A nanobody against a PilZ domain-containing protein

The surface this nanobody covers is a patch of β-strands and neighbouring loops, where nonpolar side chains lie among charged ones. The target is a PilZ domain-containing protein from Candidatus Fermentithermobacillaceae bacterium. All structures and binding outcomes here come from computational prediction, not measurement.

Target sequence: MTRNDDTQRRRDYRSSAAYPVWYRDLRSVEQDGEWIRSVSRDLSGGGVCIQMPDAPPVQRKPGDLLEVQVVVPPTPVFAIAEVVRVFQDDSGAWYAGVMFASIDAGDRDRIVSAVLREGVKNR

Starting nanobody: QVQLAESGGGLVQPGGSLRLSCSASGGDSYIYAMGWYRQAPGKQRELVASITSGRSGSTNYADSVKGRFTISRDNVEKRVYLEMNNLKPEDTAVYYCNARILGGEYWGQGTQVTVSS

Structure prediction before any mutation:
């Protein structure tokens, strides 16, 4: 009980450091689309907020799926993510907050470890 | 692992309709997309329609079936349907259900659809 709560709290910890994040719309056809390179605005074991340089919001909406690569050592983490919100900041930049719908447990742990290390380093 | 069960194939006259169903069972993996492929004798297997599991339920269709076929899923997201209307002889094929997870995919055994006078 307490250990499970602590594990969830670690997964929910967010870093505002910019991590490289590559994304593309999930394709339901056989050909692969090009990856779009960007950075995270925040990152946790549960999801990532991605700056979206390629699109007005009309192409992406809550409930859409993306393929994502979160670049953390030693190799990128692949995940299937679901868009939960799309928003614009005061500068006019667009973002999508996405939740990891499918991610390997070990890879999630790598994200959590990277985020926690940044938190300690910035203190 | 994931097992797919298809139903609804058969023989129908041109202009007729059929409804295919596919259910997924087993496994704990998140299925992020399900769909239908078809293969006619002597031809390559081709995508017919797919639908994603996200709340928006994004769909994709082969050009040859747009406006005639509709893919949908039920509320539990592990069953999909293909409504096939205005069927033509060139739609004759074995139709396979497909399910996709991170790192892999699963196939059904196929159901025959025959469109003939």
């Amino acid at each position: 009980m307490t250990r499970n709560d602590d594990t969830q709290r670690r997964r929910d910890y967010r870093s505002s450091a910019a991590y490289p994040v590559w994304y593309r719309d999930l394709r339901s056809v056989e050909q692969d689309g090009e990856w779009i390179r960007s950075v995270s605005r925040d990152l946790s074991g549960g999801g990532v907020c991605i700056q979206m340089p390629d699109a007005p919001p009309v192409q992406r909406k809550p409930g859409d799926l993306l393929e994502v690569q979160v670049v953390v050592p030693p190799t990128p983490v692949f995940a299937i993510a679901e868009v939960v919100r799309v928003f614009q900041d005061d500068s006019g930049a667009w973002y999508a907050g996405v939740m990891f719908a499918s991610i390997d447990a070990g890879d999630r742990d790598r994200i959590v470890s990277a985020v926690l290390r940044e938190g300690v380093k910035n203190r | 692992q994931v097992q797919l069960a298809e139903s609804g194939g058969g023989l129908v006259q041109p202009g007729g309709s059929l409804r295919l169903s596919c259910s997924a069972s087993g496994g704990d993996s998140y299925i992020y997309a399900m769909g239908w492929y078809r293969q006619a004798p002597g031809k390559q297997r081709e995508l017919v329609a797919s639908i994603t599991s996200g709340r928006s339920g994004s769909t994709n269709y082969a050009d040859s079936v747009k406006g005639r076929f509709t893919i949908s899923r039920d509320n539990v997201e592990k069953r999909v349907y293909l409504e096939m209307n205005n069927l033509k002889p060139e739609d004759t094929a074995v139709y396979y259900c497909n399910a996709r997870i991170l790192g892999g995919e699963y196939w059904g055994q196929g159901t025959q659809v025959t469109v003939s006078s």

Residues are numbered sequentially along each chain, not by an antibody scheme. Each design changes the current lead, initially the starting nanobody, and is compared with it.

The first design makes the change Tyr32→Leu in CDR1, where the tyrosine rests against the target's Leu26 and Ile80. This is predicted to be severely damaging. No reliable binding pose emerges, which suggests that leucine cannot stand in for the broad phenolic ring.

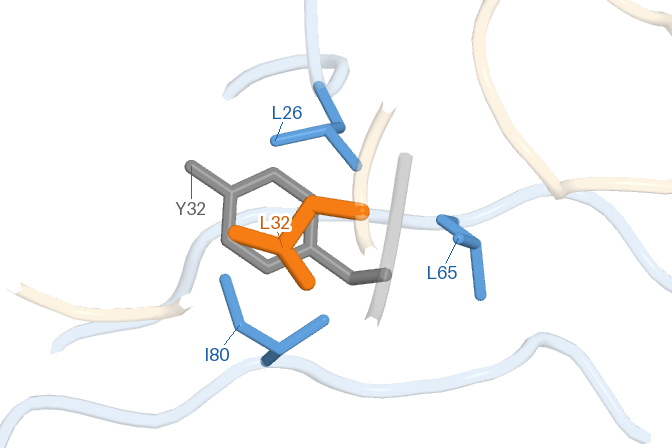
Tyr32→Leu near target Leu26, Leu65 and Ile80, with the old side chain gray, the new one orange and target residues blue. Throughout, dashed lines are the polar contacts of just the one model drawn; only those that persist from model to model count as bonds in the text.

Leu102→Val and Glu105→Gln come together in CDR3. The leucine lies against target Ile80 and Ile103, while the glutamate has no lasting contact. The modelled interaction gets much stronger, and this becomes the current lead. In a shifted pose, Val102 meets target Glu67 and Ile80, and Gln105 remains uninvolved. Binder Tyr30 gains the Ile80 contact that Tyr32 loses, and binder Ala33 reaches target Ser28. The shorter valine may seat better, but removing a negative charge could also contribute.

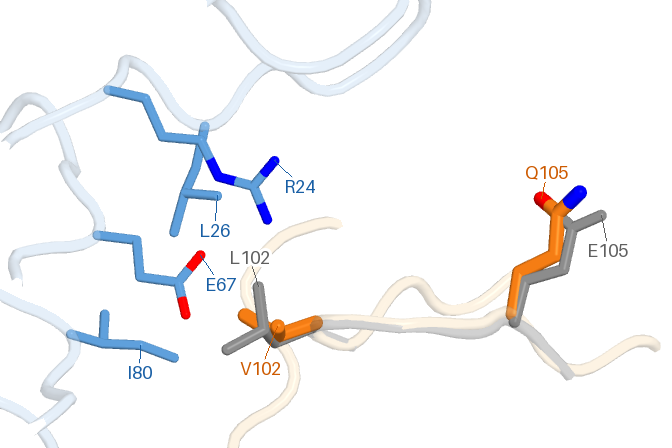
Leu102→Val and Glu105→Gln in superimposed designs, with target Arg24, Leu26, Glu67 and Ile80.

Val102→Gly removes the side chain now touching target Glu67 and Ile80. The design ranks worse and is dropped. The binder sits differently, with glycine only grazing target Glu67 and Phe78, so the valine's nonpolar bulk probably helps hold it in place.

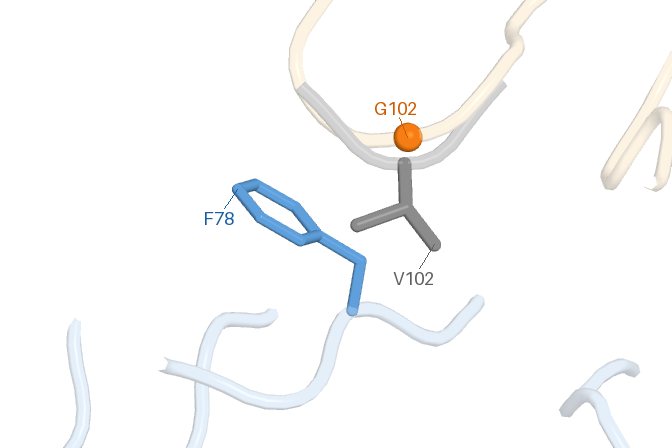
Val102→Gly in superimposed designs, with target Phe78.

Next, Tyr30→Asp in CDR1 is paired with Arg55→Lys in CDR2. The tyrosine covers target Ile80, Ala101 and Ser102; the arginine forms a salt bridge with target Glu82 and a backbone hydrogen bond with Gly63. The pair is predicted to be tolerated, with no gain, and the lead stays. The pose differs, leaving Asp30 near the like-charged target Asp104 and Lys55 without a steady partner. These contacts do not explain why the ranking holds.

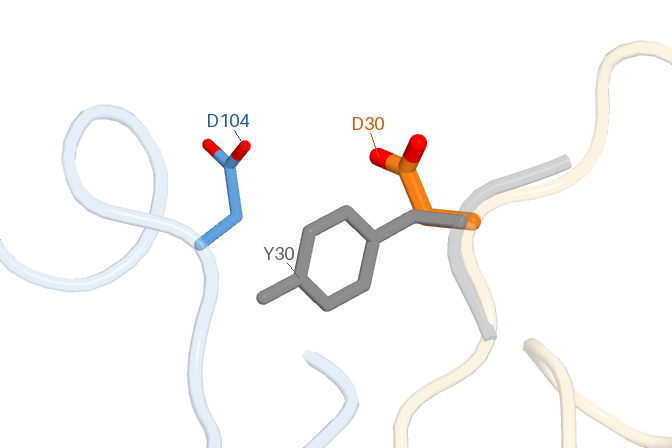
Tyr30→Asp in superimposed designs, with target Asp104.

Tyr30→Phe alters the same ring, alongside Arg100→Lys in CDR3, where arginine touches target Ser28 and hydrogen-bonds to the Glu30 backbone. The design ranks about level and is not kept. Phenylalanine retains all the tyrosine's partners, while lysine keeps only Ser28. Both the hydroxyl and that hydrogen bond appear dispensable.

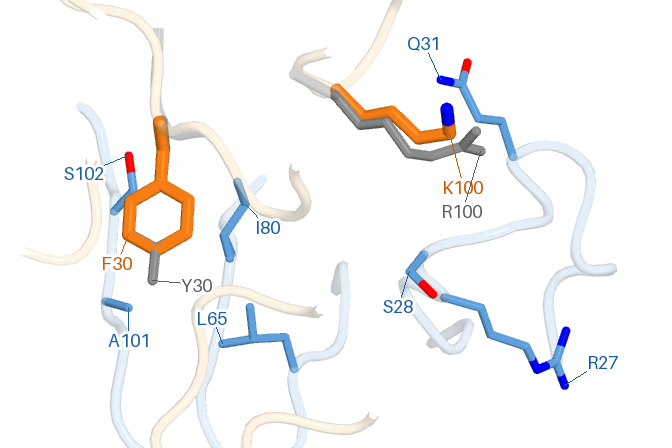
Tyr30→Phe and Arg100→Lys, with target Arg27, Ser28, Ile80, Ala101 and Ser102 among the residues shown.

Gly103→Arg adds a long side chain at a CDR3 position with no regular target contact. The change is computed to be neutral and is set aside. Arginine only brushes target Glu67 and Phe78, probably too lightly to matter.

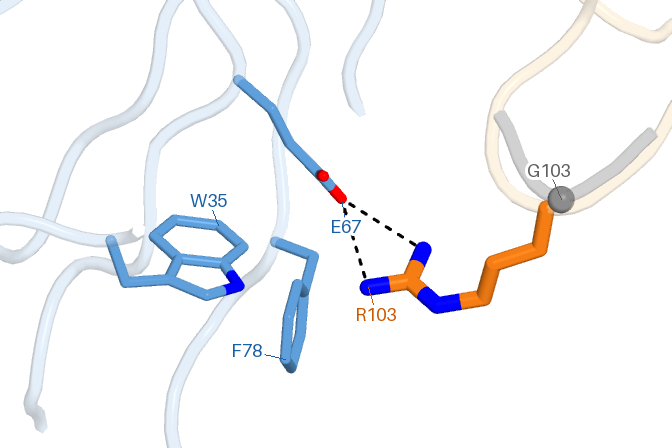
Gly103→Arg, with target Trp35, Glu67 and Phe78.

In CDR2, Ser58→Asp replaces a serine that just reaches target Lys61 and Asp64. The modelled interaction is essentially unchanged, as is the lead. Aspartate forms a salt bridge with Lys61 but also sits near Asp64, so attraction and repulsion may cancel.

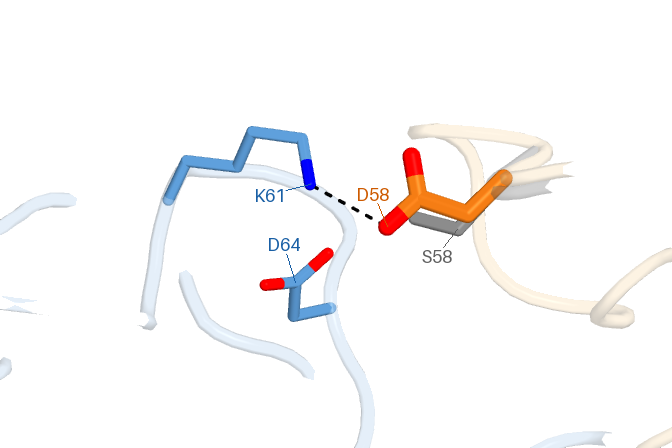
Ser58→Asp, with target Lys61 and Asp64.

Ala33→Asn enlarges a CDR1 residue that lies against target Ser28. This is computed to be strongly unfavorable. Asparagine merely skims target Arg27, Ser28 and Val29. Binder Tyr32 and Tyr37 pick up contacts, but binder Asn60 leaves target Val29 and binder Val102 leaves target Glu67. A larger, polar group seems to disturb the fit against this loop.

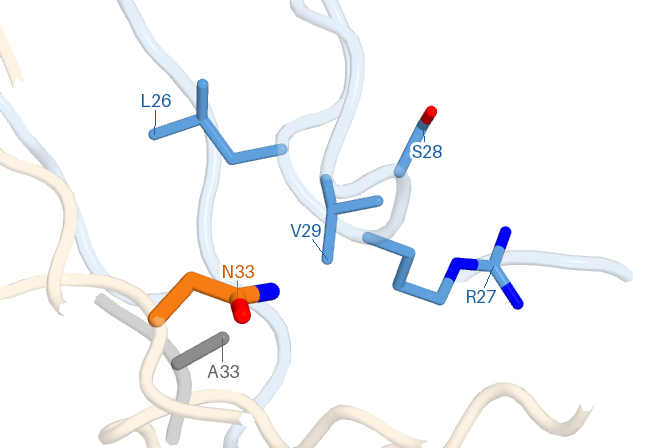
Ala33→Asn, with target Leu26, Arg27, Ser28 and Val29.

Ser58→Arg revisits the serine at the fringe of target Lys61 and Asp64. It is predicted to be advantageous and becomes the current lead. Arginine lies along both residues and forms a salt bridge with Asp64, despite the nearby positive charge of Lys61. Aspartate also had one attraction and one repulsion, so arginine's extra packing plausibly makes the difference.

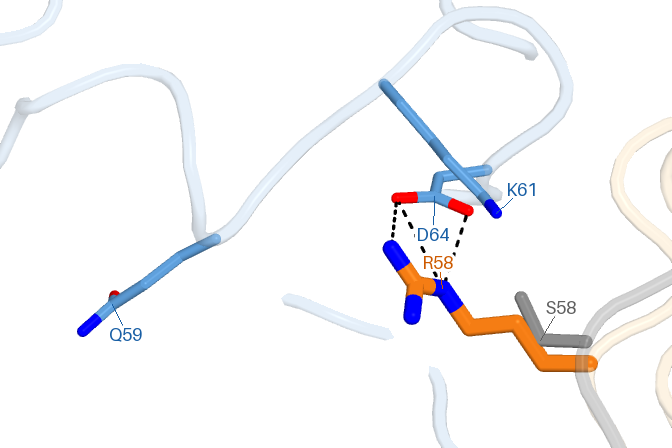
Ser58→Arg, with target Gln59, Lys61 and Asp64.

Tyr32→Phe is combined with Thr52→Tyr in CDR2. In the current lead, Tyr32 touches target Leu26 and hydrogen-bonds to Asp32, and Thr52 rests on target Ser28. The design ranks far worse, and the model finds no convincing pose. The lost hydroxyl, crowding by the new ring at 52, or both could be responsible.

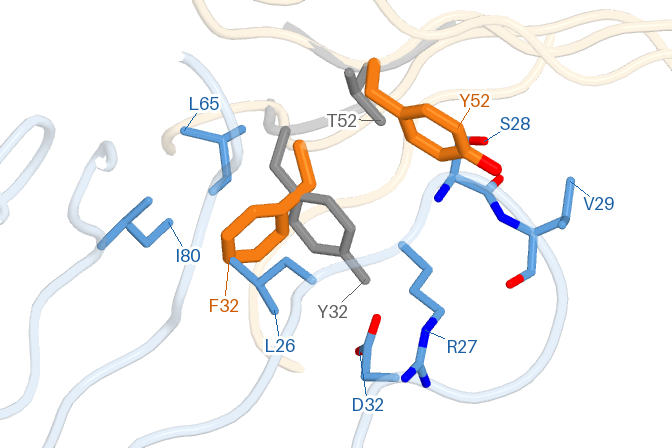
Tyr32→Phe and Thr52→Tyr laid onto the earlier pose, with target Leu26, Ser28 and Asp32 among the residues shown.

Tyr32→Trp replaces that same tyrosine, together with Gly54→His in CDR2, where glycine lightly touches target Gly63, Leu65 and Glu82. The modelled interaction gets much weaker. Again there is no dependable pose; both residues grow, and either might be too large for its site.

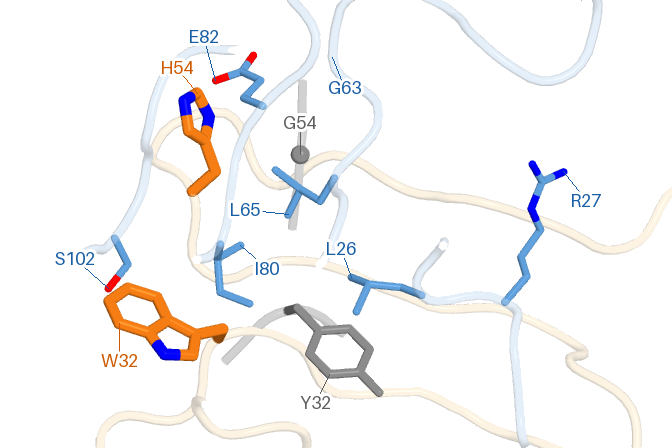
Tyr32→Trp and Gly54→His, with target Leu26, Gly63, Leu65, Ile80 and Glu82 among the residues shown.

Arg100→Leu and Val102→Ala change two CDR3 residues, the first lying on target Ser28 and the second on Leu26, Glu67 and Ile80. The pair is predicted to be highly damaging. The binder repositions, with Leu100 on target Glu67, Phe78 and Ile80, and Ala102 on Phe78. Leucine may be drawn to the patch that valine vacates, although the two effects cannot be separated.

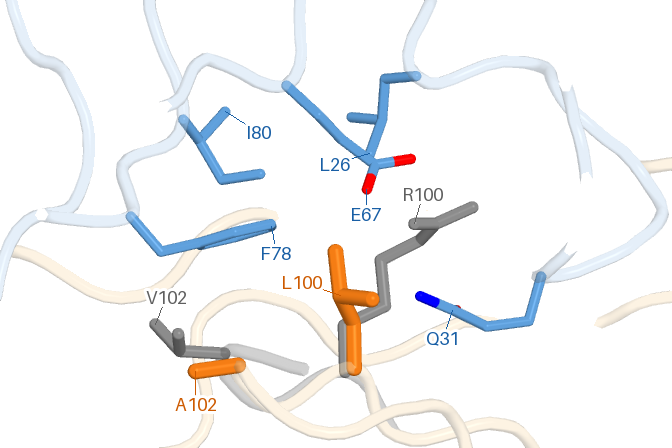
Arg100→Leu and Val102→Ala in superimposed designs, with target Leu26, Gln31, Glu67, Phe78 and Ile80.

Tyr30→Asn comes with Ser56→Met in CDR2. The tyrosine covers target Ile80, Ala101 and Ser102, while the serine hydrogen-bonds to target Asp64 and the Gly63 backbone. The result is computed to be unfavorable. In an altered pose, Asn30 hardly reaches target Asp104 and Met56 has no stable contact. Losing either the ring or the serine's hydrogen bonds could account for it.

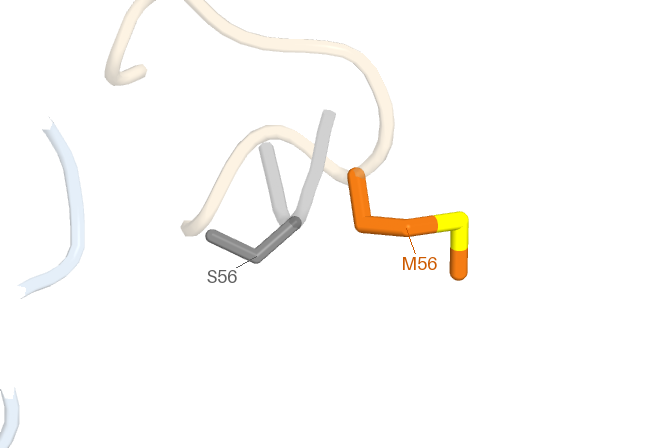
Ser56→Met in superimposed designs, with no target residue near enough to draw.

Ser56→Pro and Val102→Phe replace the serine bonded to target Gly63 and Asp64 and the valine against Leu26, Glu67 and Ile80. This design ranks much worse and yields no trustworthy pose. Proline has neither a hydroxyl nor a backbone NH to donate, and phenylalanine may overfill the valine's space; either could suffice.

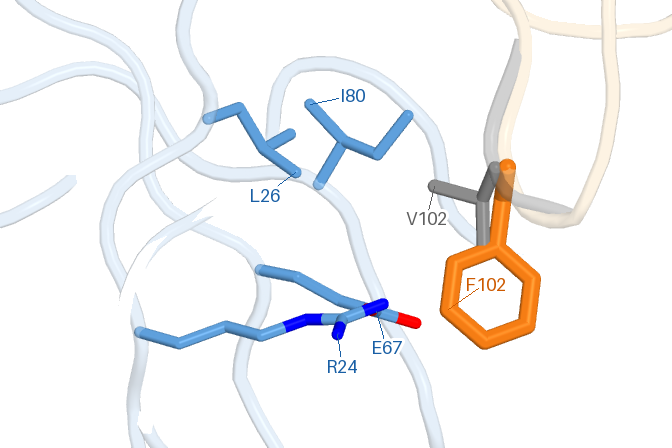
Val102→Phe laid onto the earlier pose, with target Arg24, Leu26, Glu67 and Ile80.

Gly54→Met changes only the glycine that grazes target Gly63, Leu65 and Glu82. The modelled interaction gets far weaker, and no pose is well supported. The loop probably needs glycine's small size or backbone freedom, which could also explain the earlier result with histidine.

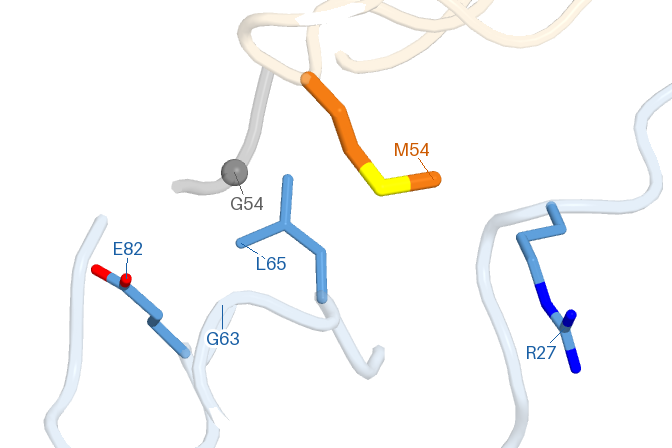
Gly54→Met, with target Arg27, Gly63, Leu65 and Glu82.

Gly54→Ile alters that glycine along with Ser50→Tyr, which replaces a CDR2 serine hydrogen-bonded to target Ser28. The combination is computed to be very unfavorable. The binder settles differently, with Tyr50 on target Leu26 and Leu65, and Ile54 on Ala101 and Ser102. This fits a need for glycine at 54, though the tyrosine may share the cost.

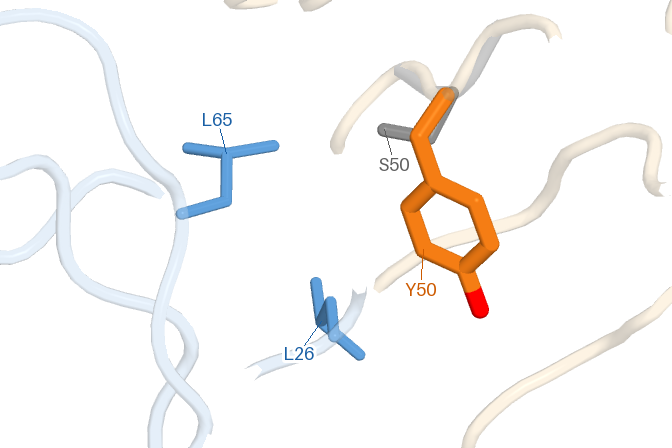
Ser50→Tyr in superimposed designs, with target Leu26 and Leu65.

Tyr30→Ser, on its own, removes the ring lying over target Ile80, Ala101 and Ser102. It is predicted to be damaging, so the lead stands. The pose changes and serine finds no steady partner. The ring probably helps anchor this pose, though the level result for the aspartate pair shows that its loss does not always lower the ranking.

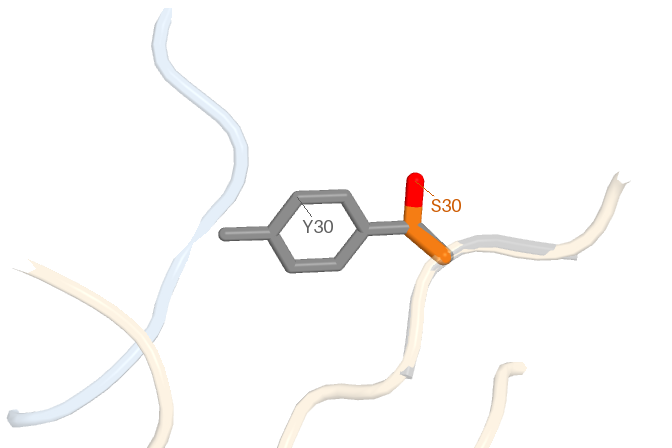
Tyr30→Ser in superimposed designs, with no target residue near enough to draw.

Asn98→Met changes a residue at the base of CDR3 that has no consistent target contact. The design ranks better and becomes the current lead. Methionine reaches target Val29, as does binder Ser50, while framework Leu47 gains target Glu30. In exchange, binder Ala33 and Ser50 lose their contact and hydrogen bond, respectively, with target Ser28, binder Tyr32 loses its bond to target Asp32, and binder Arg58 nears the like-charged target Arg27. Nonpolar burial of Val29 likely outweighs these costs.

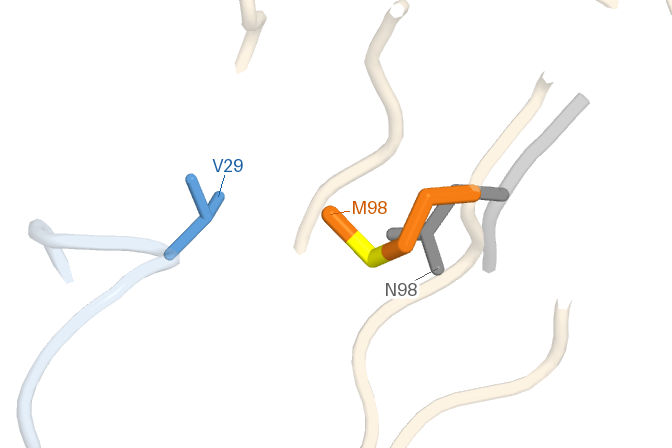
Asn98→Met, with target Val29.

This is the best design overall. It carries Ser58→Arg, Asn98→Met, Leu102→Val and Glu105→Gln, ranks far better than the start, and has a confidently predicted interface.

Final nanobody: QVQLAESGGGLVQPGGSLRLSCSASGGDSYIYAMGWYRQAPGKQRELVASITSGRSGRTNYADSVKGRFTISRDNVEKRVYLEMNNLKPEDTAVYYCMARIVGGQYWGQGTQVTVSS

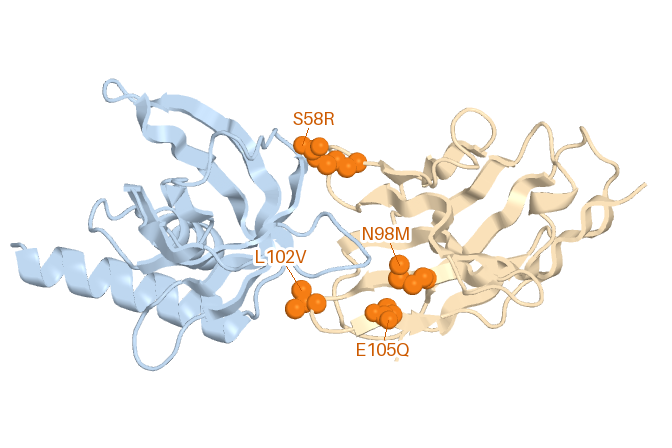
The final complex, with the target pale blue, the binder pale orange and side chains that differ from the start as orange spheres.

The predictions favor a binder that covers the target's exposed nonpolar residues: an aromatic ring at binder position 30 over Ile80, Ala101 and Ser102, tyrosine at 32 against Leu26, a compact valine at 102 on Leu26, Glu67 and Ile80, and methionine at 98 joining Leu47 around Val29. On the polar side, they favor arginine at 58 paired with target Asp64, and retain Ser56 and the backbone of residue 55 for hydrogen bonds to target Gly63. Binder Arg100 pairs with target Asp32 in the final model, though lysine is tolerated in an earlier lead.

The predictions argue against giving Gly54 a bulky side chain, enlarging Ala33 to asparagine, replacing Tyr32, or stripping the side chain from binder position 102. Large rings at binder positions 50, 52 and 102 and replacements of Ser56 also look risky, but that evidence comes only from paired changes.